Researcher: The target is a DUF433 domain-containing protein from Trichocoleus.

Target sequence: MTEIRELLNQYTELSLEVTGKVRVFKGTLVSAWFVLTLIEVGWSQEDIAKNYTSIQPEAIAALYEWCENQQNLKHALDVLRQGN

Starting minibinder: SKEVEKLLKEIIALRKELKELSEEEEIDEEAVKEVSDKIIAKIEKIVNILLNKDPAKLVHVVGQIFFNMPPSPETEAVVEKLKEVLRKAKKAMQ

This is the structural model for those sequences.
Amino acid sequence: MTEIRELLNQYTELSLEVTGKVRVFKGTLVSAWFVLTLIEVGWSQEDIAKNYTSIQPEAIAALYEWCENQQNLKHALDVLRQGN
Amino acid sequence: SKEVEKLLKEIIALRKELKELSEEEEIDEEAVKEVSDKIIAKIEKIVNILLNKDPAKLVHVVGQIFFNMPPSPETEAVVEKLKEVLRKAKKAMQ
Repeated sequence: MTEIRELLNQYTELSLEVTGKVRVFKGTLVSAWFVLTLIEVGWSQEDIAKNYTSIQPEAIAALYEWCENQQNLKHALDVLRQGN
Repeated sequence: SKEVEKLLKEIIALRKELKELSEEEEIDEEAVKEVSDKIIAKIEKIVNILLNKDPAKLVHVVGQIFFNMPPSPETEAVVEKLKEVLRKAKKAMQ
């Protein structure tokens, strides 16, 4: 079973910002928390990918697959809230 | 639109104010509610401008508000409003 922290380490990184660190998809300024929020409110994988072409399609697919389970989604949001 | 950009800049300044309030040793709940209500009102103005004209741009504006939003109890009202907006934008894009 793939752990959410392993997926985040593979596809995301902590960004340096003036007011704090934000976890973003590697090579982008797109927040992981924001993308998980899109999943939470019911956006499809295809719609996310079409609106955020800078994110690796593999990253979206892996997170979407893991987060289809609502407990997994809640856990992922909790992990991001803790700053990891 | 210049009005949307102005509103977004005002929201970002209020977001910084909300973050500073959330970092105080004693939380001033009245100030938190006042700042949150100001942010929510400005979000509603942006929604009125963009939802039916350019919902994809509305999504990107919401993403900019989410960026560096402190994940704390003090920001919950704003975050829930943003989720509501994202649901409306999804429907408008269909």

All structures and binding outcomes here are computational estimates, and none has been measured.

The first mutant is V62I+M69L. Binder Val62 grazes target Phe34, and Met69 rests on target Trp33. What happens?

Modeller: The modelled interface is about as good as before, so the starting design stays the template. Ile62 still only brushes Phe34, and Leu69 loosens the Trp33 contact at little apparent cost.

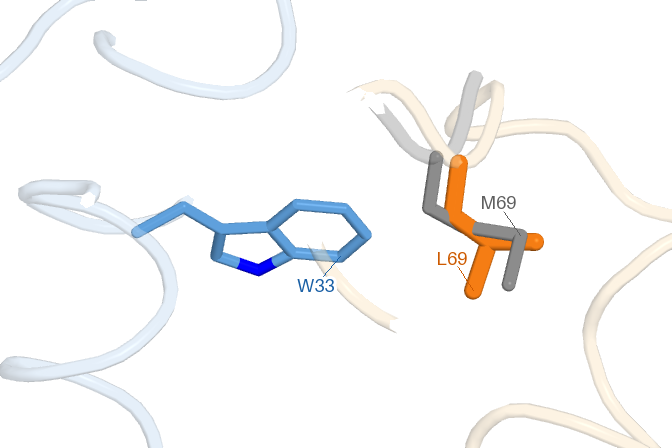
M69L beside target Trp33, with the old side chain gray, the new one orange and target residues blue. Here and below, any dashes link polar atoms that lie close in one sampled model; the discussion ignores those that don't recur across predictions.

Researcher: And H60S+F67M+M69K+L86I? His60 meets target Tyr52, Phe67 target Glu17 and Val22, and Met69 target Trp33. Leu86 contacts target Phe34 and Leu38, with a backbone hydrogen bond to Trp43.

Modeller: Predicted binding weakens sharply. Ile86 keeps those neighbours but loses the hydrogen bond, while the other three largely let go. These losses may add up.

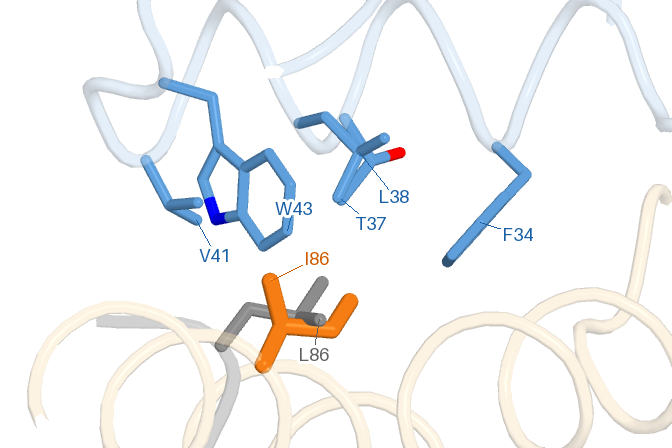
L86I among target Phe34, Leu38 and Trp43.

Researcher: What about N68L+P71V+K83W+M93H? Asn68, Pro71 and Met93 touch target Val22, Arg81 and Trp43, respectively. Lys83 lies across target Thr37 and Val41 and salt-bridges Glu40.

Modeller: The modelled interface deteriorates severely, with no reliable placement. Tryptophan cannot form that salt bridge, though any of the changes could contribute.

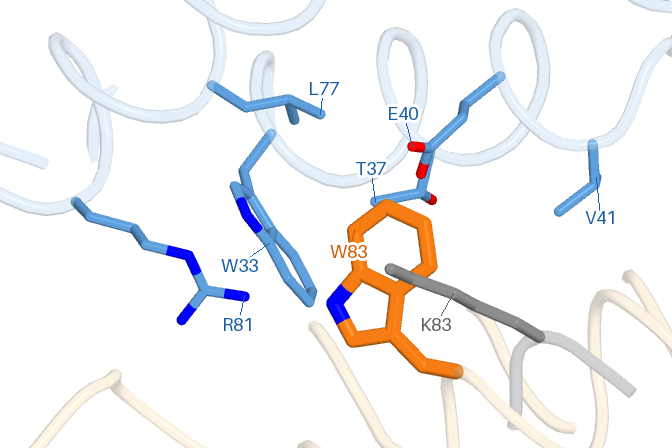
K83W near target Thr37, Glu40 and Val41.

Researcher: In P71F+V79I, Pro71 starts against target Arg81, and Val79 against target Trp33.

Modeller: Predicted binding hardly moves, and neither change is kept. Phe71 reaches both target residues, Ile79 stays on Trp33, and binder Phe67 picks up target Leu29. Extra contact brings no clear benefit here.

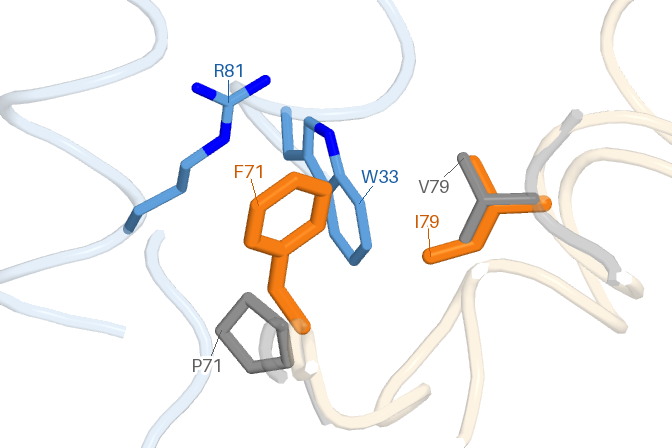
P71F and V79I beside target Trp33 and Arg81.

Researcher: How does H60N+F66A fare? His60 touches target Tyr52, and Phe66 covers target Trp33, Phe34 and Thr37.

Modeller: The modelled interface deteriorates. Asn60 leaves Tyr52, Ala66 misses Thr37, and binder Met69 loses Trp33, although Phe67 gains target Val24 and Leu29. Alanine probably buries too little of this aromatic patch.

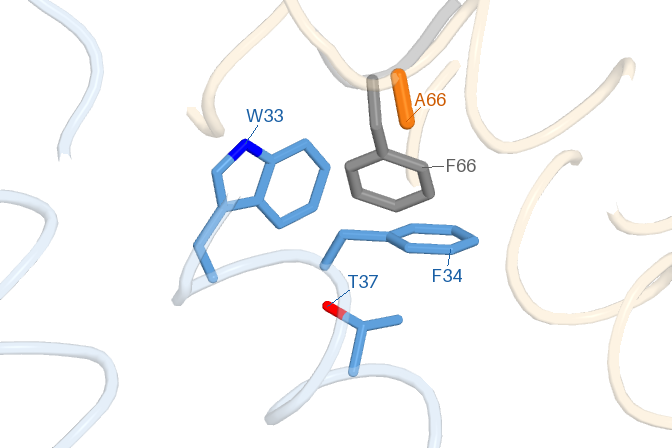
F66A against target Trp33, Phe34 and Thr37.

Researcher: Take G63V+K90T. Gly63 sits just by target Phe34. Lys90 lies against target Gly42 and Trp43, hydrogen-bonding to the Gly42 backbone.

Modeller: This is predicted to weaken binding greatly, leaving no trustworthy pose. Valine may crowd a space suited to glycine, and threonine may be too short for that bond.

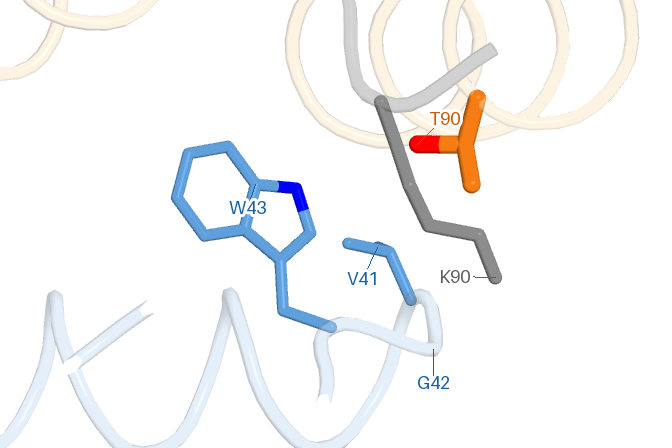
K90T near target Gly42 and Trp43.

Researcher: And K19I+V59D? Binder Lys19 has no lasting contact, while Val59 nestles against target Trp43 and Tyr52.

Modeller: The modelled interface is far poorer. Ile19 stays clear, but the binder shifts, putting Asp59 by target Val30 and Phe34 and pulling Phe66 off Phe34 and Thr37. Burying a charge between aromatic rings is likely costly.

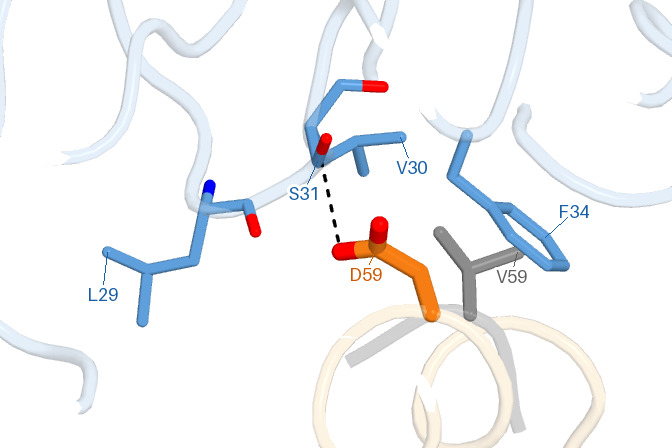
V59D near target Val30 and Phe34, with the old binder overlaid on the new pose.

Researcher: What of K19A+V59K+F66M+L86I? Apart from Lys19, these all cover target aromatics: Val59 on Trp43 and Tyr52, Phe66 on Trp33 and Phe34, and Leu86 on Phe34.

Modeller: Predicted binding falls steeply, and no dependable arrangement emerges. Position 59 may dislike either charge, but the accompanying changes blur the cause.

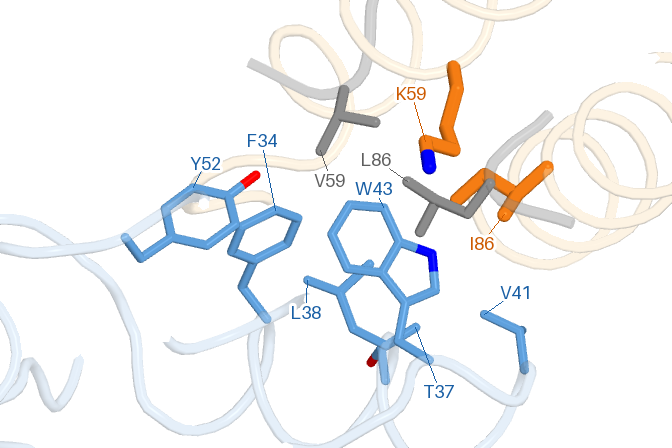
L86I and V59K near target Phe34, Leu38, Trp43 and Tyr52.

Researcher: F66A+K90R alters the ring on target Trp33, Phe34 and Thr37, and the lysine bonded to target Gly42.

Modeller: It is predicted to weaken binding. Arg90 preserves the lysine's contacts, whereas Ala66 holds only Trp33, now with a backbone hydrogen bond. Both F66A mutants deteriorate, which points to the missing ring, though neither isolates it.

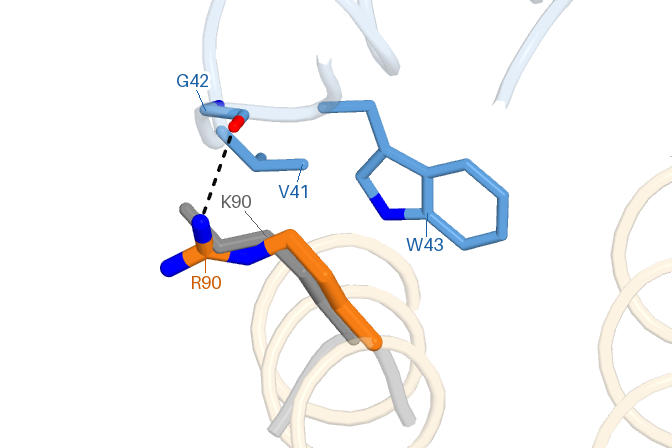
K90R beside target Gly42 and Trp43.

Researcher: Consider H60N+F66D+K83E+R87A. His60 touches target Tyr52, Phe66 the target's Trp33 patch, Lys83 target Glu40, and Arg87 target Val41.

Modeller: The modelled interface deteriorates badly. In a shifted pose, Asn60 and Asp66 hydrogen-bond to target Tyr52 and Ser31, Ala87 scarcely reaches Val41, and Glu83 sits near Glu40. The new bonds probably cannot offset charge repulsion and lost nonpolar packing.

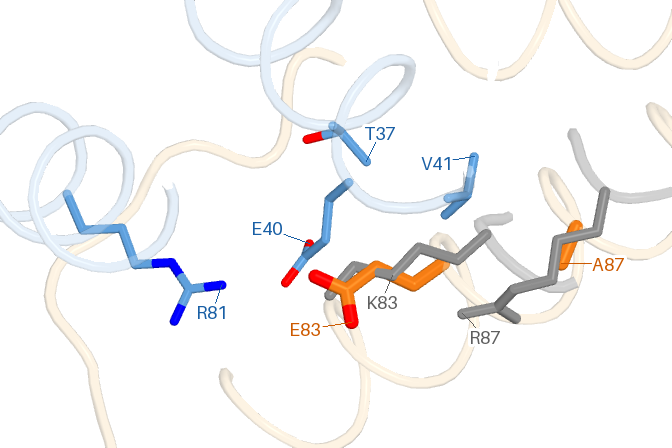
K83E and R87A near target Glu40 and Val41.

Researcher: Those same binder positions, with the same starting contacts, change in H60W+F66L+K83Y+R87G. What follows?

Modeller: Predicted binding is much weaker, with no credible pose. Tyrosine gives up the charge pairing with target Glu40, and glycine may destabilize the binder's helix.

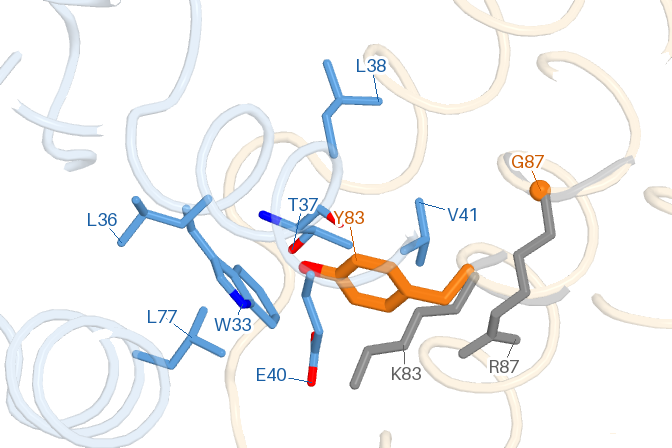
K83Y and R87G near target Thr37, Glu40 and Val41, with the mutant overlaid on the template's pose.

Researcher: And F66M+F67I+L86G+M93L? In order, the old residues contact target Trp33, Val22, Leu38 and Trp43, among others.

Modeller: The modelled interface suffers heavily, and the binder's position is uncertain. Glycine at 86 plausibly leaves a hole in the hydrophobic contact, but it does not come alone.

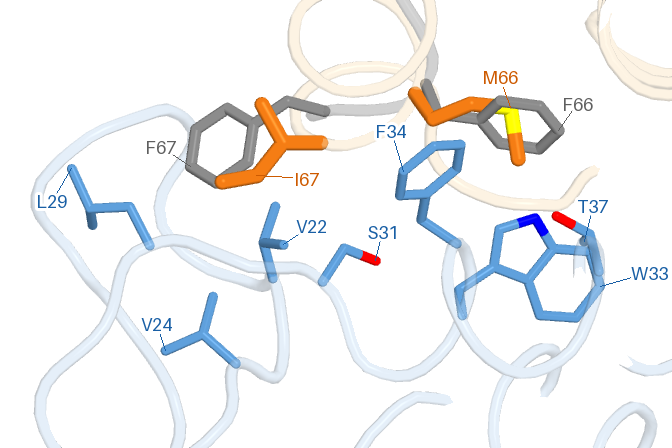
F67I and F66M near target Val22, Trp33 and Phe34.

Researcher: What about F67L+V79L? Phe67 leans on target Glu17 and Val22, and Val79 on target Trp33.

Modeller: The modelled interface improves, and this becomes the template. Leu67 settles on target Leu29, while Leu79 only skims Trp33. Binder Asn68 trades Val22 for a backbone hydrogen bond to target Thr19, which binder Arg15 also touches, and Met69 leaves Trp33. Leucine may fit this nonpolar edge better, but the two changes share the credit.

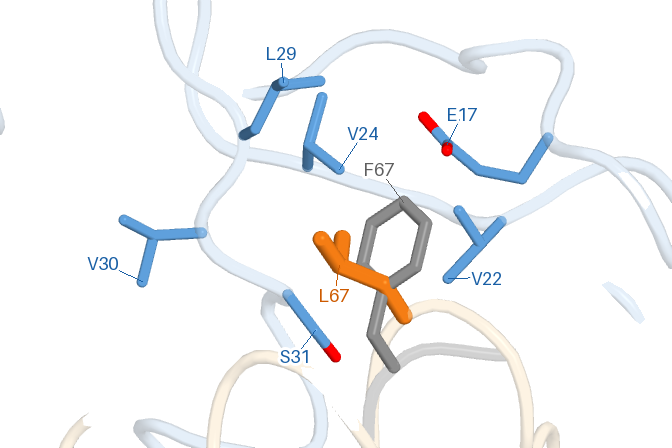
F67L among target Glu17, Val22 and Leu29.

Researcher: On that template comes L86F+M93I. Leu86 sits among target Phe34, Thr37 and Leu38, and Met93 on target Trp43.

Modeller: A large loss of binding is predicted, without a convincing pose. Both replacements are hydrophobic, so shape may be the problem: phenylalanine is bulkier, and isoleucine branches close to the backbone.

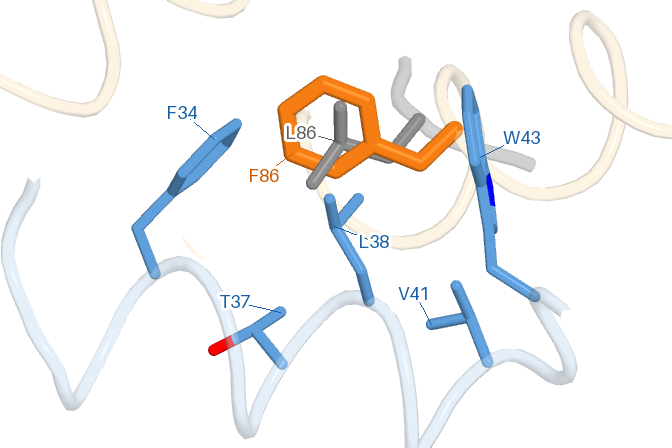
L86F among target Phe34, Thr37 and Leu38.

Researcher: How about R15L+I27P+T75V+E80R? Only Arg15 steadily touches the target, at Thr19.

Modeller: This is predicted to strengthen binding, so all four changes join the template. Val75 brushes target Trp33 and Arg81, and the other three make no lasting contact. The Thr19 contacts disappear, while binder Val62, Leu67 and Met69 gain target Phe34, Ser31 and Trp33, respectively. The effect may be indirect, and the contacts single out no one change.

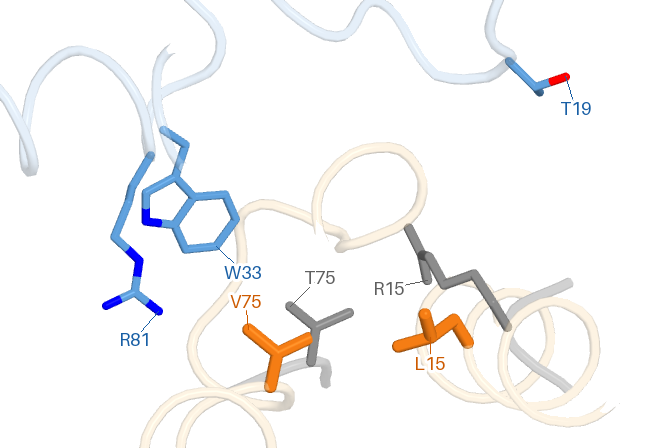
R15L and T75V with target Thr19, Trp33 and Arg81.

Researcher: And V59F+L67V+V75K+M93Y? Val59 meets target Trp43 and Tyr52, Leu67 target Leu29 and Ser31, and Met93 target Trp43. Val75 grazes target Trp33 and Arg81.

Modeller: The modelled interface deteriorates markedly. The binder moves, Phe59 lands on target Phe34, and Val67 and Lys75 disengage, though Tyr93 retains Trp43. Like the charged replacements, phenylalanine seems a poor match for valine's small nonpolar site.

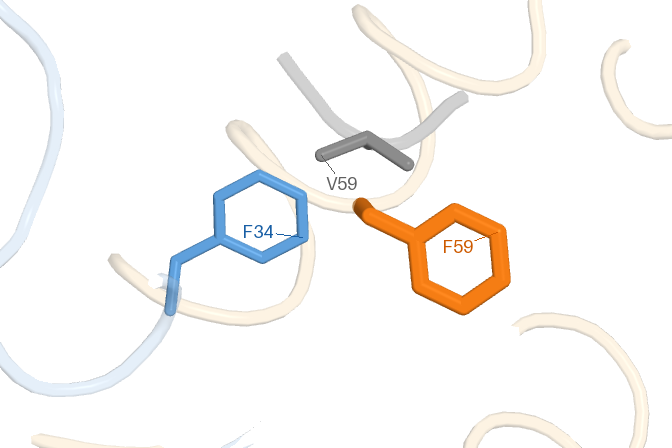
V59F beside target Phe34, with the old binder overlaid on the new pose.

Researcher: What does P70E+P73L+E76R+R87D do? Pro70 grazes target Trp33, Pro73 has no steady partner, Glu76 salt-bridges target Arg81, and Arg87 rests on target Val41.

Modeller: Predicted binding drops a long way, and the pose shifts. Of the new residues, only Leu73 brushes the target, at Trp33. Binder Leu67 loses its contacts and Leu86 its hydrogen bond. The charge reversals could set Arg76 against target Arg81 and Asp87 against target Glu40.

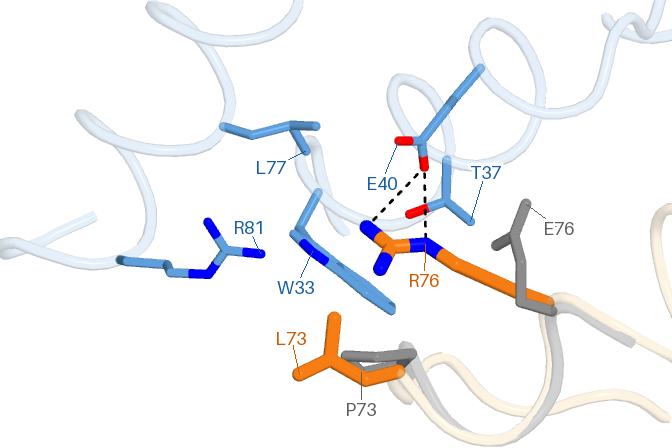
E76R and P73L near target Trp33 and Arg81, with the old binder overlaid on the new pose.

Researcher: Which design comes out best?

Modeller: The one carrying R15L+I27P+F67L+T75V+V79L+E80R, whose interface is confidently predicted and improves on the start.

Its sequence: SKEVEKLLKEIIALLKELKELSEEEEPDEEAVKEVSDKIIAKIEKIVNILLNKDPAKLVHVVGQIFLNMPPSPEVEAVLRKLKEVLRKAKKAMQ

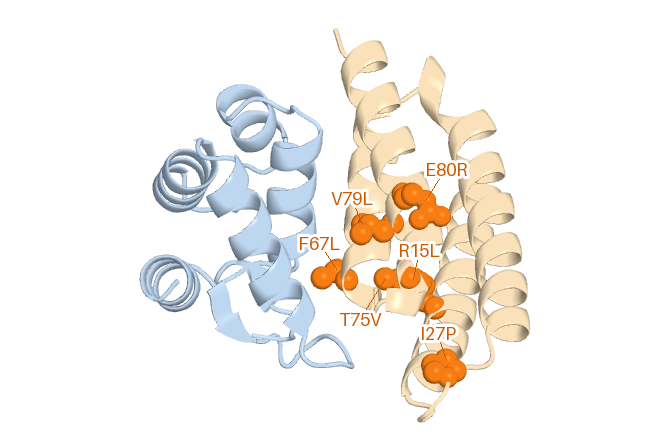
The final complex, with the target pale blue, the binder pale orange and the changed side chains as orange spheres.

Researcher: What does this target want from a binder?

Modeller: The predictions favor well-fitted nonpolar side chains on the binder's third and fourth helices: aromatic Phe66 over target Trp33, Phe34 and Thr37, compact Val59 against Trp43 and Tyr52, Leu86 against Phe34 and Leu38, Leu67 by Leu29, and flexible Met93 on Trp43.

Around them, they favor binder Lys83 paired with target Glu40, Glu76 with Arg81, Arg87 across Val41, and a long hydrogen-bond donor at 90 for the Gly42 backbone.

They disfavor charge or bulk at binder position 59, shrinking 66, reshaping 86 and reversing the paired charges. Every mutant combines changes, so these preferences for individual positions remain inferences.